The target was a histidine kinase/HSP90-like ATPase domain-containing protein from Bifidobacterium bifidum. The site, addressed here by an antibody Fv, lay across several β-strands and an adjoining loop.

Target sequence: MEDIDPDHMTLLGELLNEIAHNIIRHCPAGCEFDCSVMLHDDVAEVTQYNSVTHPADKSETAVSTHMGLGLCRDRLLHIGGMLRTEVEDGTWMLYARVPLSHQT

Starting Fv: VH: QITLKESGPTLVKPTQTLTLTCTVSGFSMHFYNIHWIRQPPGKALEWLGVIKHNGNKDYNAAFMSRLTITKDNSKNQVVLTMNNMDPVDTATYYCARGLARKLLAAYWGQGTLVTVSS VL: DIQMTQSPSSLSASVGDRVTITCKASQDISNYLAWYQQKPGKAPKLLIYDASRRFTGVPDRFSGSGYGTDFTFTISSLQPEDIATYFCQQYDSYPLTFGQGTKLEIK

Residues are numbered sequentially along each chain, not by an antibody scheme. All structures and changes in binding were computed, and none was checked by experiment.

## Variant 1

VH Phe31Tyr/Arg97Lys altered a ring lying against target Arg84, Thr85, Glu86, Met93, Leu94 and Tyr95, and an arginine paired with target Glu88. The variant was predicted to bind far worse than the starting design, the first reference. No reliable pose emerged. Burying a hydroxyl or shortening the cation may have been costly, but the two were not separated.

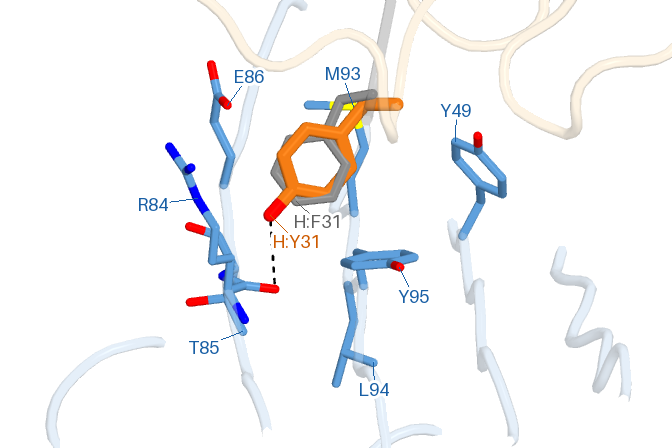
VH Phe31Tyr near target Arg84, Met93 and Tyr95, with the old side chain gray, the new one orange and target residues blue. Only one of the repeated predictions is pictured each time, with dashes for its possible hydrogen bonds; the text goes by what most predictions agree on, which may be fewer bonds.

## Variant 2

VH Leu99Asn replaced a CDR-H3 leucine that only grazed target Glu88 and Asp89. This was expected to reduce affinity sharply. The complex could not be modelled with confidence; perhaps the loop needed a hydrophobic residue here to hold its shape.

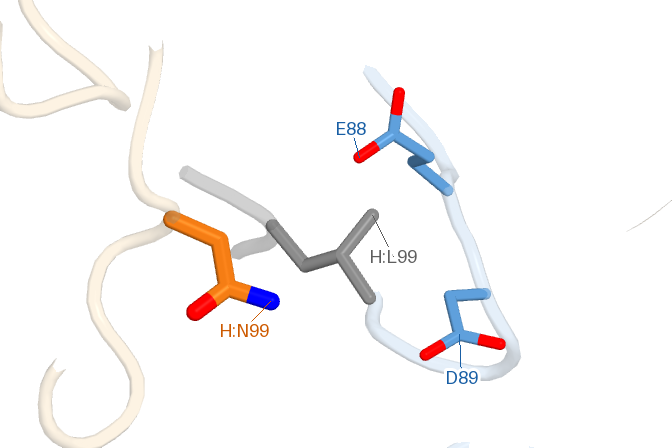
VH Leu99Asn, laid onto the earlier pose, beside target Glu88 and Asp89.

## Variant 3

VH Asn33Met changed a CDR-H1 residue with no lasting target contact. Predicted to bind better, the variant became the reference. The methionine also stayed clear of the target, but VH His53 gained packing against target Thr47, and the VH Ala100 backbone hydrogen-bonded to target Glu88. The benefit was probably indirect, through the positioning of neighbouring loops.

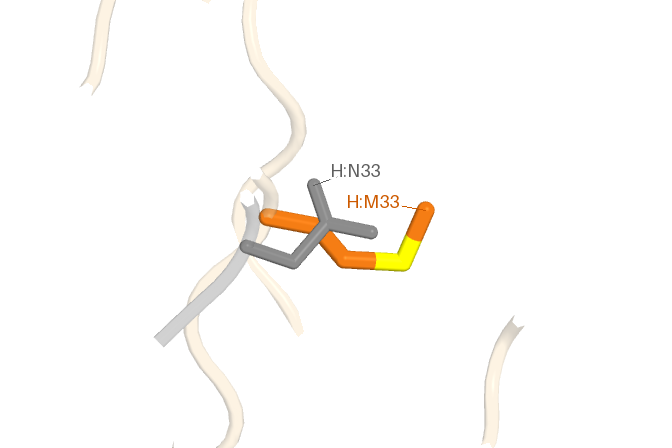
VH Asn33Met, with no target residue near enough to draw.

## Variant 4

VH Ala100Phe came with VL Tyr49Trp. The alanine had touched target Glu88, Thr91 and Met93, and the framework tyrosine had hydrogen-bonded to target Asp89. Predicted binding was far worse. The phenylalanine reached target Tyr49 but lost the backbone bond to Glu88, while the tryptophan disengaged. VH Phe31 and Tyr32 also lost hydrogen bonds, suggesting that added bulk unsettled the wider interface.

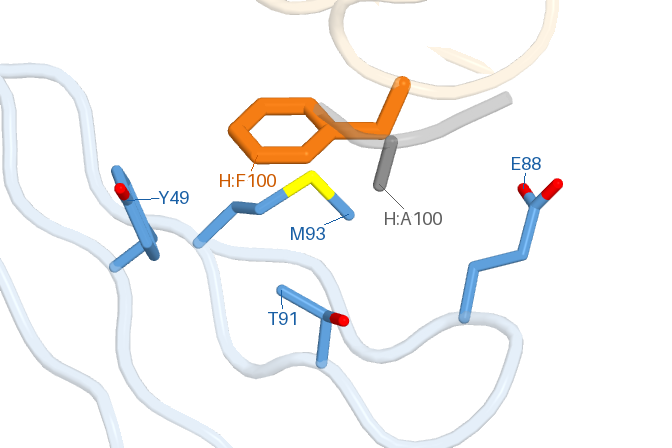
VH Ala100Phe among target Tyr49, Glu88, Thr91 and Met93.

## Variant 5

VH His53Leu/Arg101Tyr changed two residues resting on target Tyr49; the histidine also hydrogen-bonded to it and touched target Thr47. The pair was expected to reduce affinity. Although the new tyrosine hydrogen-bonded to target Glu32, the leucine merely brushed Thr47. Losing the histidine's polar ring may have outweighed that gain.

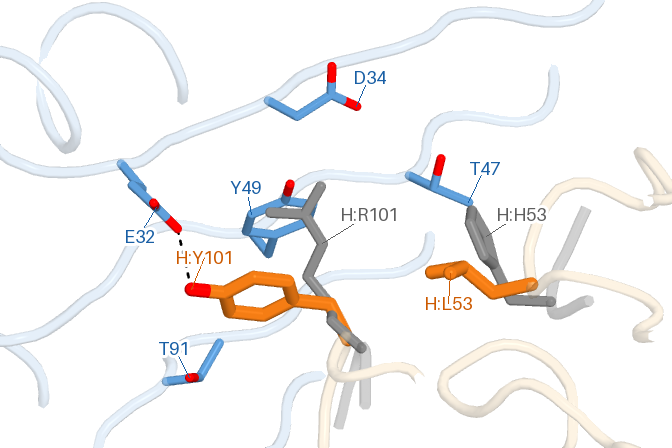
VH His53Leu/Arg101Tyr with target Glu32, Thr47, Tyr49 and Thr91.

## Variant 6

Next came VH Ser28Asp/Phe31Leu/Ile34Val/Leu99Phe. The serine had skimmed target Arg84, the phenylalanine covered the strands around target Met93, the isoleucine had no stable contact, and the leucine grazed target Glu88 and Asp89. The combination was expected to enhance affinity and became the reference.

VH Asp28 formed a salt bridge with target Arg84, and VH Leu31 kept much of the ring's footprint. VH Phe99 settled against target Glu88 and Asp89, while VH Lys102 paired with Asp89. The new charge pairs plausibly helped, though no edit was isolated.

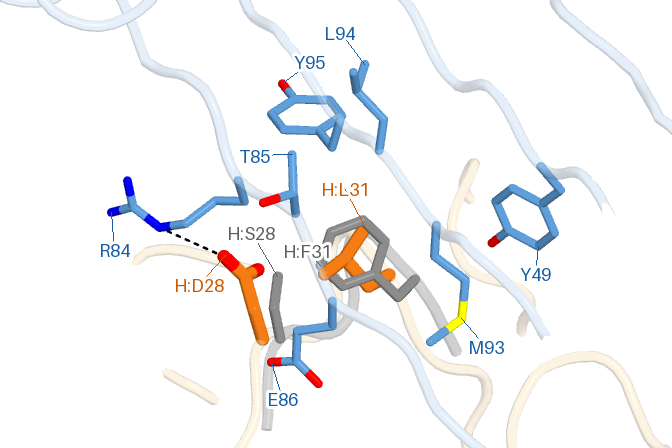
VH Ser28Asp/Phe31Leu with target Arg84, Glu86, Met93 and Tyr95.

## Variant 7

VH Leu31Phe/Phe99Leu/Ala100Gly/Arg101Lys combined two reversions with edits to the alanine against target Glu88 and the arginine contacting target Asp34 and Tyr49. Predicted affinity was essentially unchanged, and the reference stayed. The glycine kept the backbone bond to Glu88; the lysine lost the Asp34 salt bridge but added packing against target Thr91 and Met93. Both reverted residues remained well packed, so these exchanges may have been neutral or offsetting.

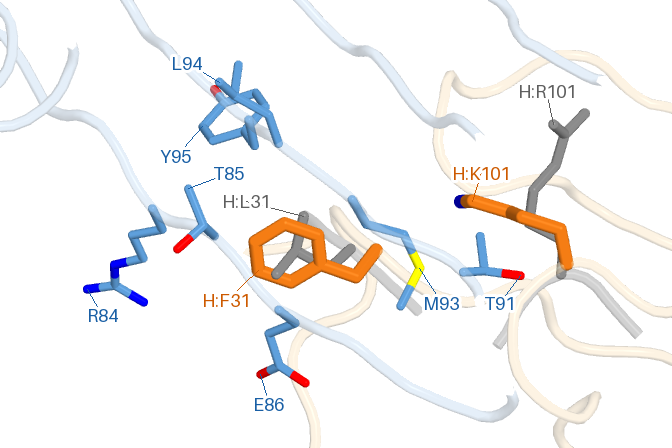
VH Leu31Phe/Arg101Lys with target Arg84, Thr91, Met93 and Tyr95.

## Variant 8

VH His30Lys/Tyr32Lys removed two rings. The histidine had lain against target Met82 and Tyr95, and the tyrosine against target Glu86, Glu88 and Met93, hydrogen-bonding to Glu86. The variant was predicted to bind worse. VH Lys32 bridged both glutamates, while VH Lys30 lost Met82. Flexible charged side chains, which are costly to desolvate, apparently did not replace the ring packing.

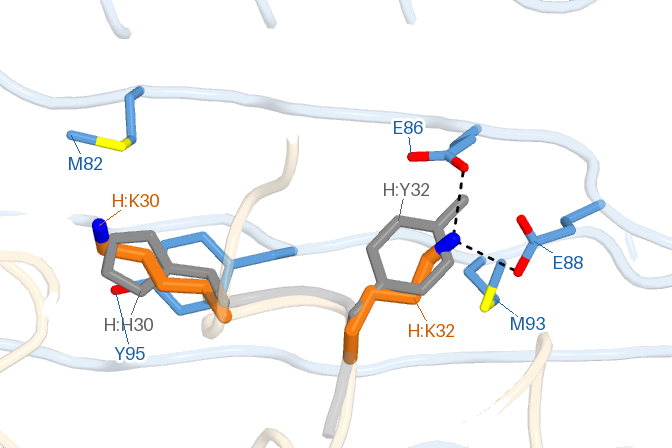
VH His30Lys/Tyr32Lys with target Met82, Glu86, Glu88 and Tyr95.

## Variant 9

VL Arg53Leu replaced a CDR-L2 arginine salt-bridged to target Asp89. The edit was expected to reduce affinity. Leucine found no lasting contact, suggesting that this charge pair contributed in its own right.

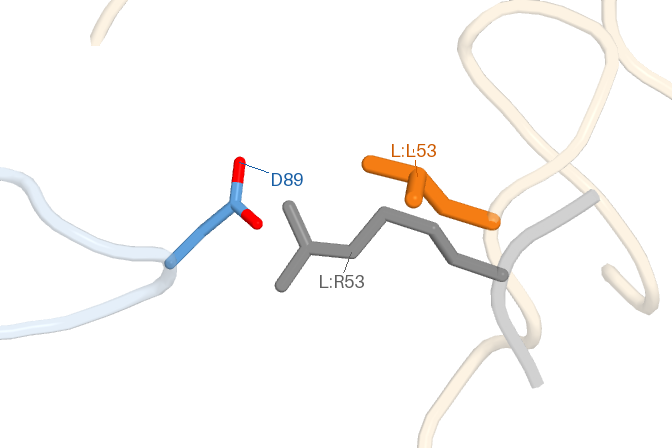
VL Arg53Leu beside target Asp89.

## Variant 10

VH Leu31Arg changed the residue seated against target Glu86, Met93, Leu94 and Tyr95. Much worse binding was predicted, and no dependable pose was found. A long cation probably suited neither this largely hydrophobic patch nor nearby target Arg84.

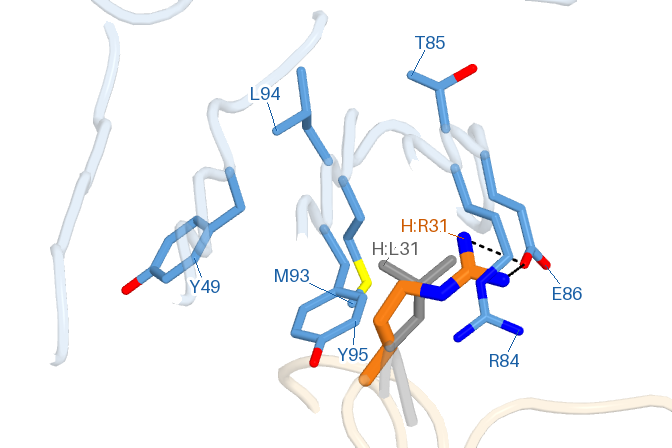
VH Leu31Arg with target Arg84, Glu86, Met93 and Tyr95.

## Variant 11

VH His30Thr and VL Tyr49Arg replaced the histidine on target Met82 and Tyr95 and the tyrosine bonded to target Asp89. Together they were expected to reduce affinity greatly. The threonine retained only Tyr95, while the arginine formed a salt bridge with Asp89. Lost Met82 packing was a possible cause, though this pair alone could not establish it.

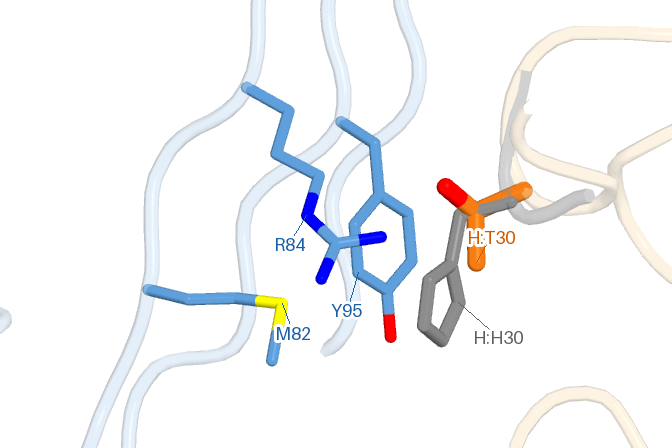
VH His30Thr near target Met82, Arg84 and Tyr95.

## Variant 12

VH Phe99Leu was combined with VL Tyr49Arg. Both old rings had touched target Asp89, and the phenylalanine also met target Glu88. This variant was predicted to bind better and became the reference. The leucine kept both contacts, the arginine paired with Asp89, and VH Ala100 regained target Thr91. The added salt bridge may have helped, and the result pointed to VH His30Thr as the likelier liability in variant 11.

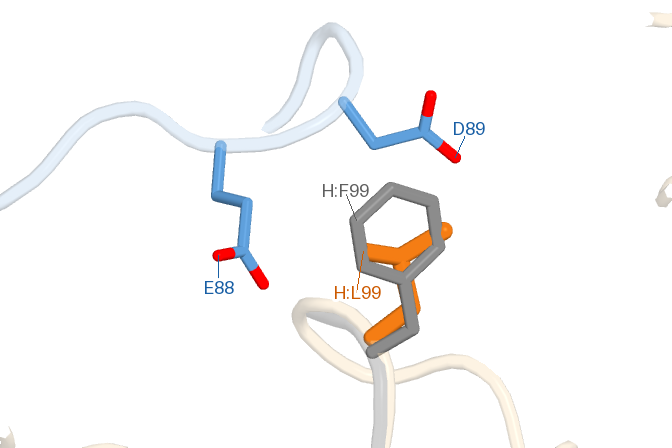
VH Phe99Leu beside target Glu88 and Asp89.

## Variant 13

VH Asp28Ser/Ala100Gly accompanied VL Arg49Tyr/Asp92Tyr. VH Asp28 and VL Arg49 had paired with target Arg84 and Asp89, respectively; the alanine touched target Glu88, Thr91 and Met93, and VL Asp92 had no regular partner. Predicted binding was worse. Both salt bridges gave way to uncharged contacts, the glycine kept only its backbone bond, and VL Tyr92 remained unengaged. Any of the lost interactions could have contributed.

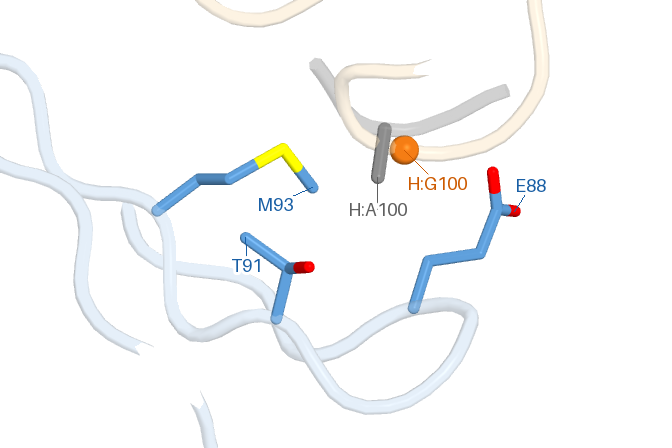
VH Ala100Gly with target Glu88, Thr91 and Met93.

## Variant 14

VH Ala100His changed only the alanine nestled against target Glu88, Thr91 and Met93. It was expected to reduce affinity severely. The pose shifted, with the histidine meeting target Tyr49 instead. The backbone bond to Glu88 disappeared, as did the bridge from VH Lys102 to target Asp89. As in variant 4, a ring seemed too large for this space.

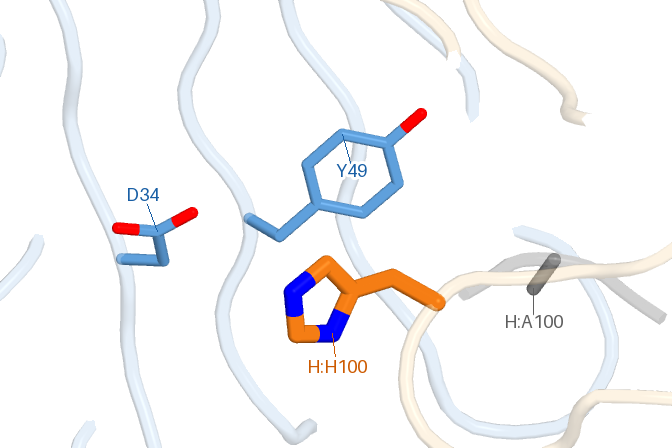
VH Ala100His near target Asp34 and Tyr49, with the old binder laid onto the new pose.

## Variant 15

VH His30Trp/Tyr32Arg/Leu99Tyr/Tyr107Asn altered three residues that together covered target Met82, Glu86, Glu88, Asp89, Met93 and Tyr95, plus a tyrosine just reaching Glu88. The variant was predicted to bind far worse. The tryptophan added target Arg84, and the arginine bridged both glutamates but left Met93. VH Tyr99 kept its predecessor's contacts, while VH Asn107 had none that lasted. VH Ala100 lost its hold on target Glu88 and Thr91, so the larger residues may have displaced CDR-H3.

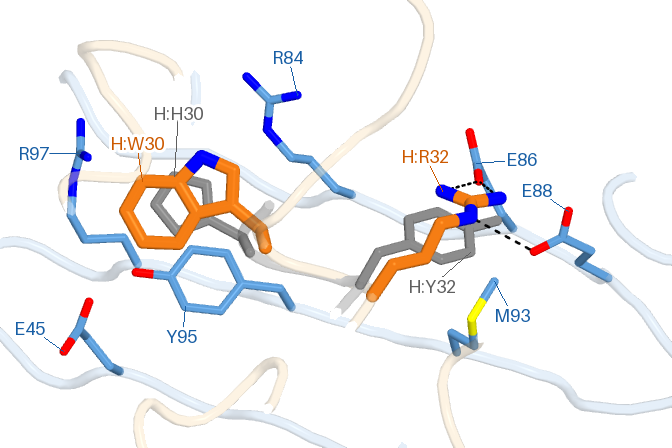
VH His30Trp/Tyr32Arg with target Arg84, Glu86, Glu88, Met93 and Tyr95.

## Variant 16

VH Arg101Leu/Lys102Asp replaced an arginine lying on target Tyr49 and Met93 and a lysine paired with target Asp89. Expected affinity fell steeply. The leucine touched target Tyr49 and Thr91, but the aspartate found no partner, and VH Leu99 and Ala100 lost contacts around target Glu88. Repulsion from this acidic stretch was a likely contributor.

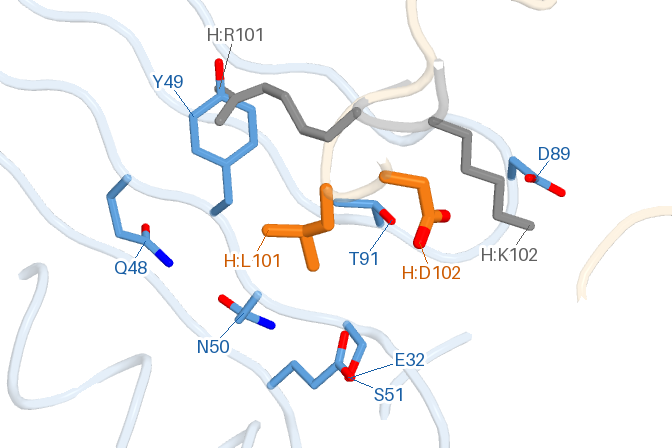
VH Arg101Leu/Lys102Asp with target Tyr49, Asp89 and Thr91.

## The final design and what the predictions favored

Variant 12 was the best overall and was predicted to bind far better than the start, with a confidently modelled interface. It carried VH Ser28Asp/Phe31Leu/Asn33Met/Ile34Val and VL Tyr49Arg.

Final Fv: VH: QITLKESGPTLVKPTQTLTLTCTVSGFDMHLYMVHWIRQPPGKALEWLGVIKHNGNKDYNAAFMSRLTITKDNSKNQVVLTMNNMDPVDTATYYCARGLARKLLAAYWGQGTLVTVSS VL: DIQMTQSPSSLSASVGDRVTITCKASQDISNYLAWYQQKPGKAPKLLIRDASRRFTGVPDRFSGSGYGTDFTFTISSLQPEDIATYFCQQYDSYPLTFGQGTKLEIK

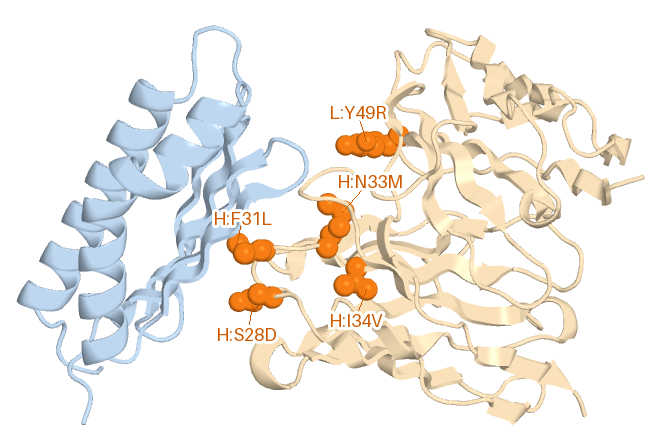
The final complex, with the target pale blue, the binder pale orange and side chains differing from the start as orange spheres.

On the strands, the predictions favored hydrophobic leucine or phenylalanine at VH 31, flanked by the rings of VH His30 and Tyr32, with an acid at VH 28 facing target Arg84. VH Met33 appeared to help indirectly. In CDR-H3, they favored a hydrophobic residue at VH 99 and a small one, preferably alanine, at VH 100, whose backbone bonded to target Glu88. VH His53 and Arg101 were retained near target Thr47 and Tyr49.

The target's acidic stretch was best matched by positive charge: VH Arg97 for Glu88, and VH Lys102, VL Arg49 and VL Arg53 around Asp89. The predictions argued against polar replacements at VH 31 or 99, rings at VH 100, removing cations near target Asp89, and trading the packing of VH Tyr32 for extra salt bridges.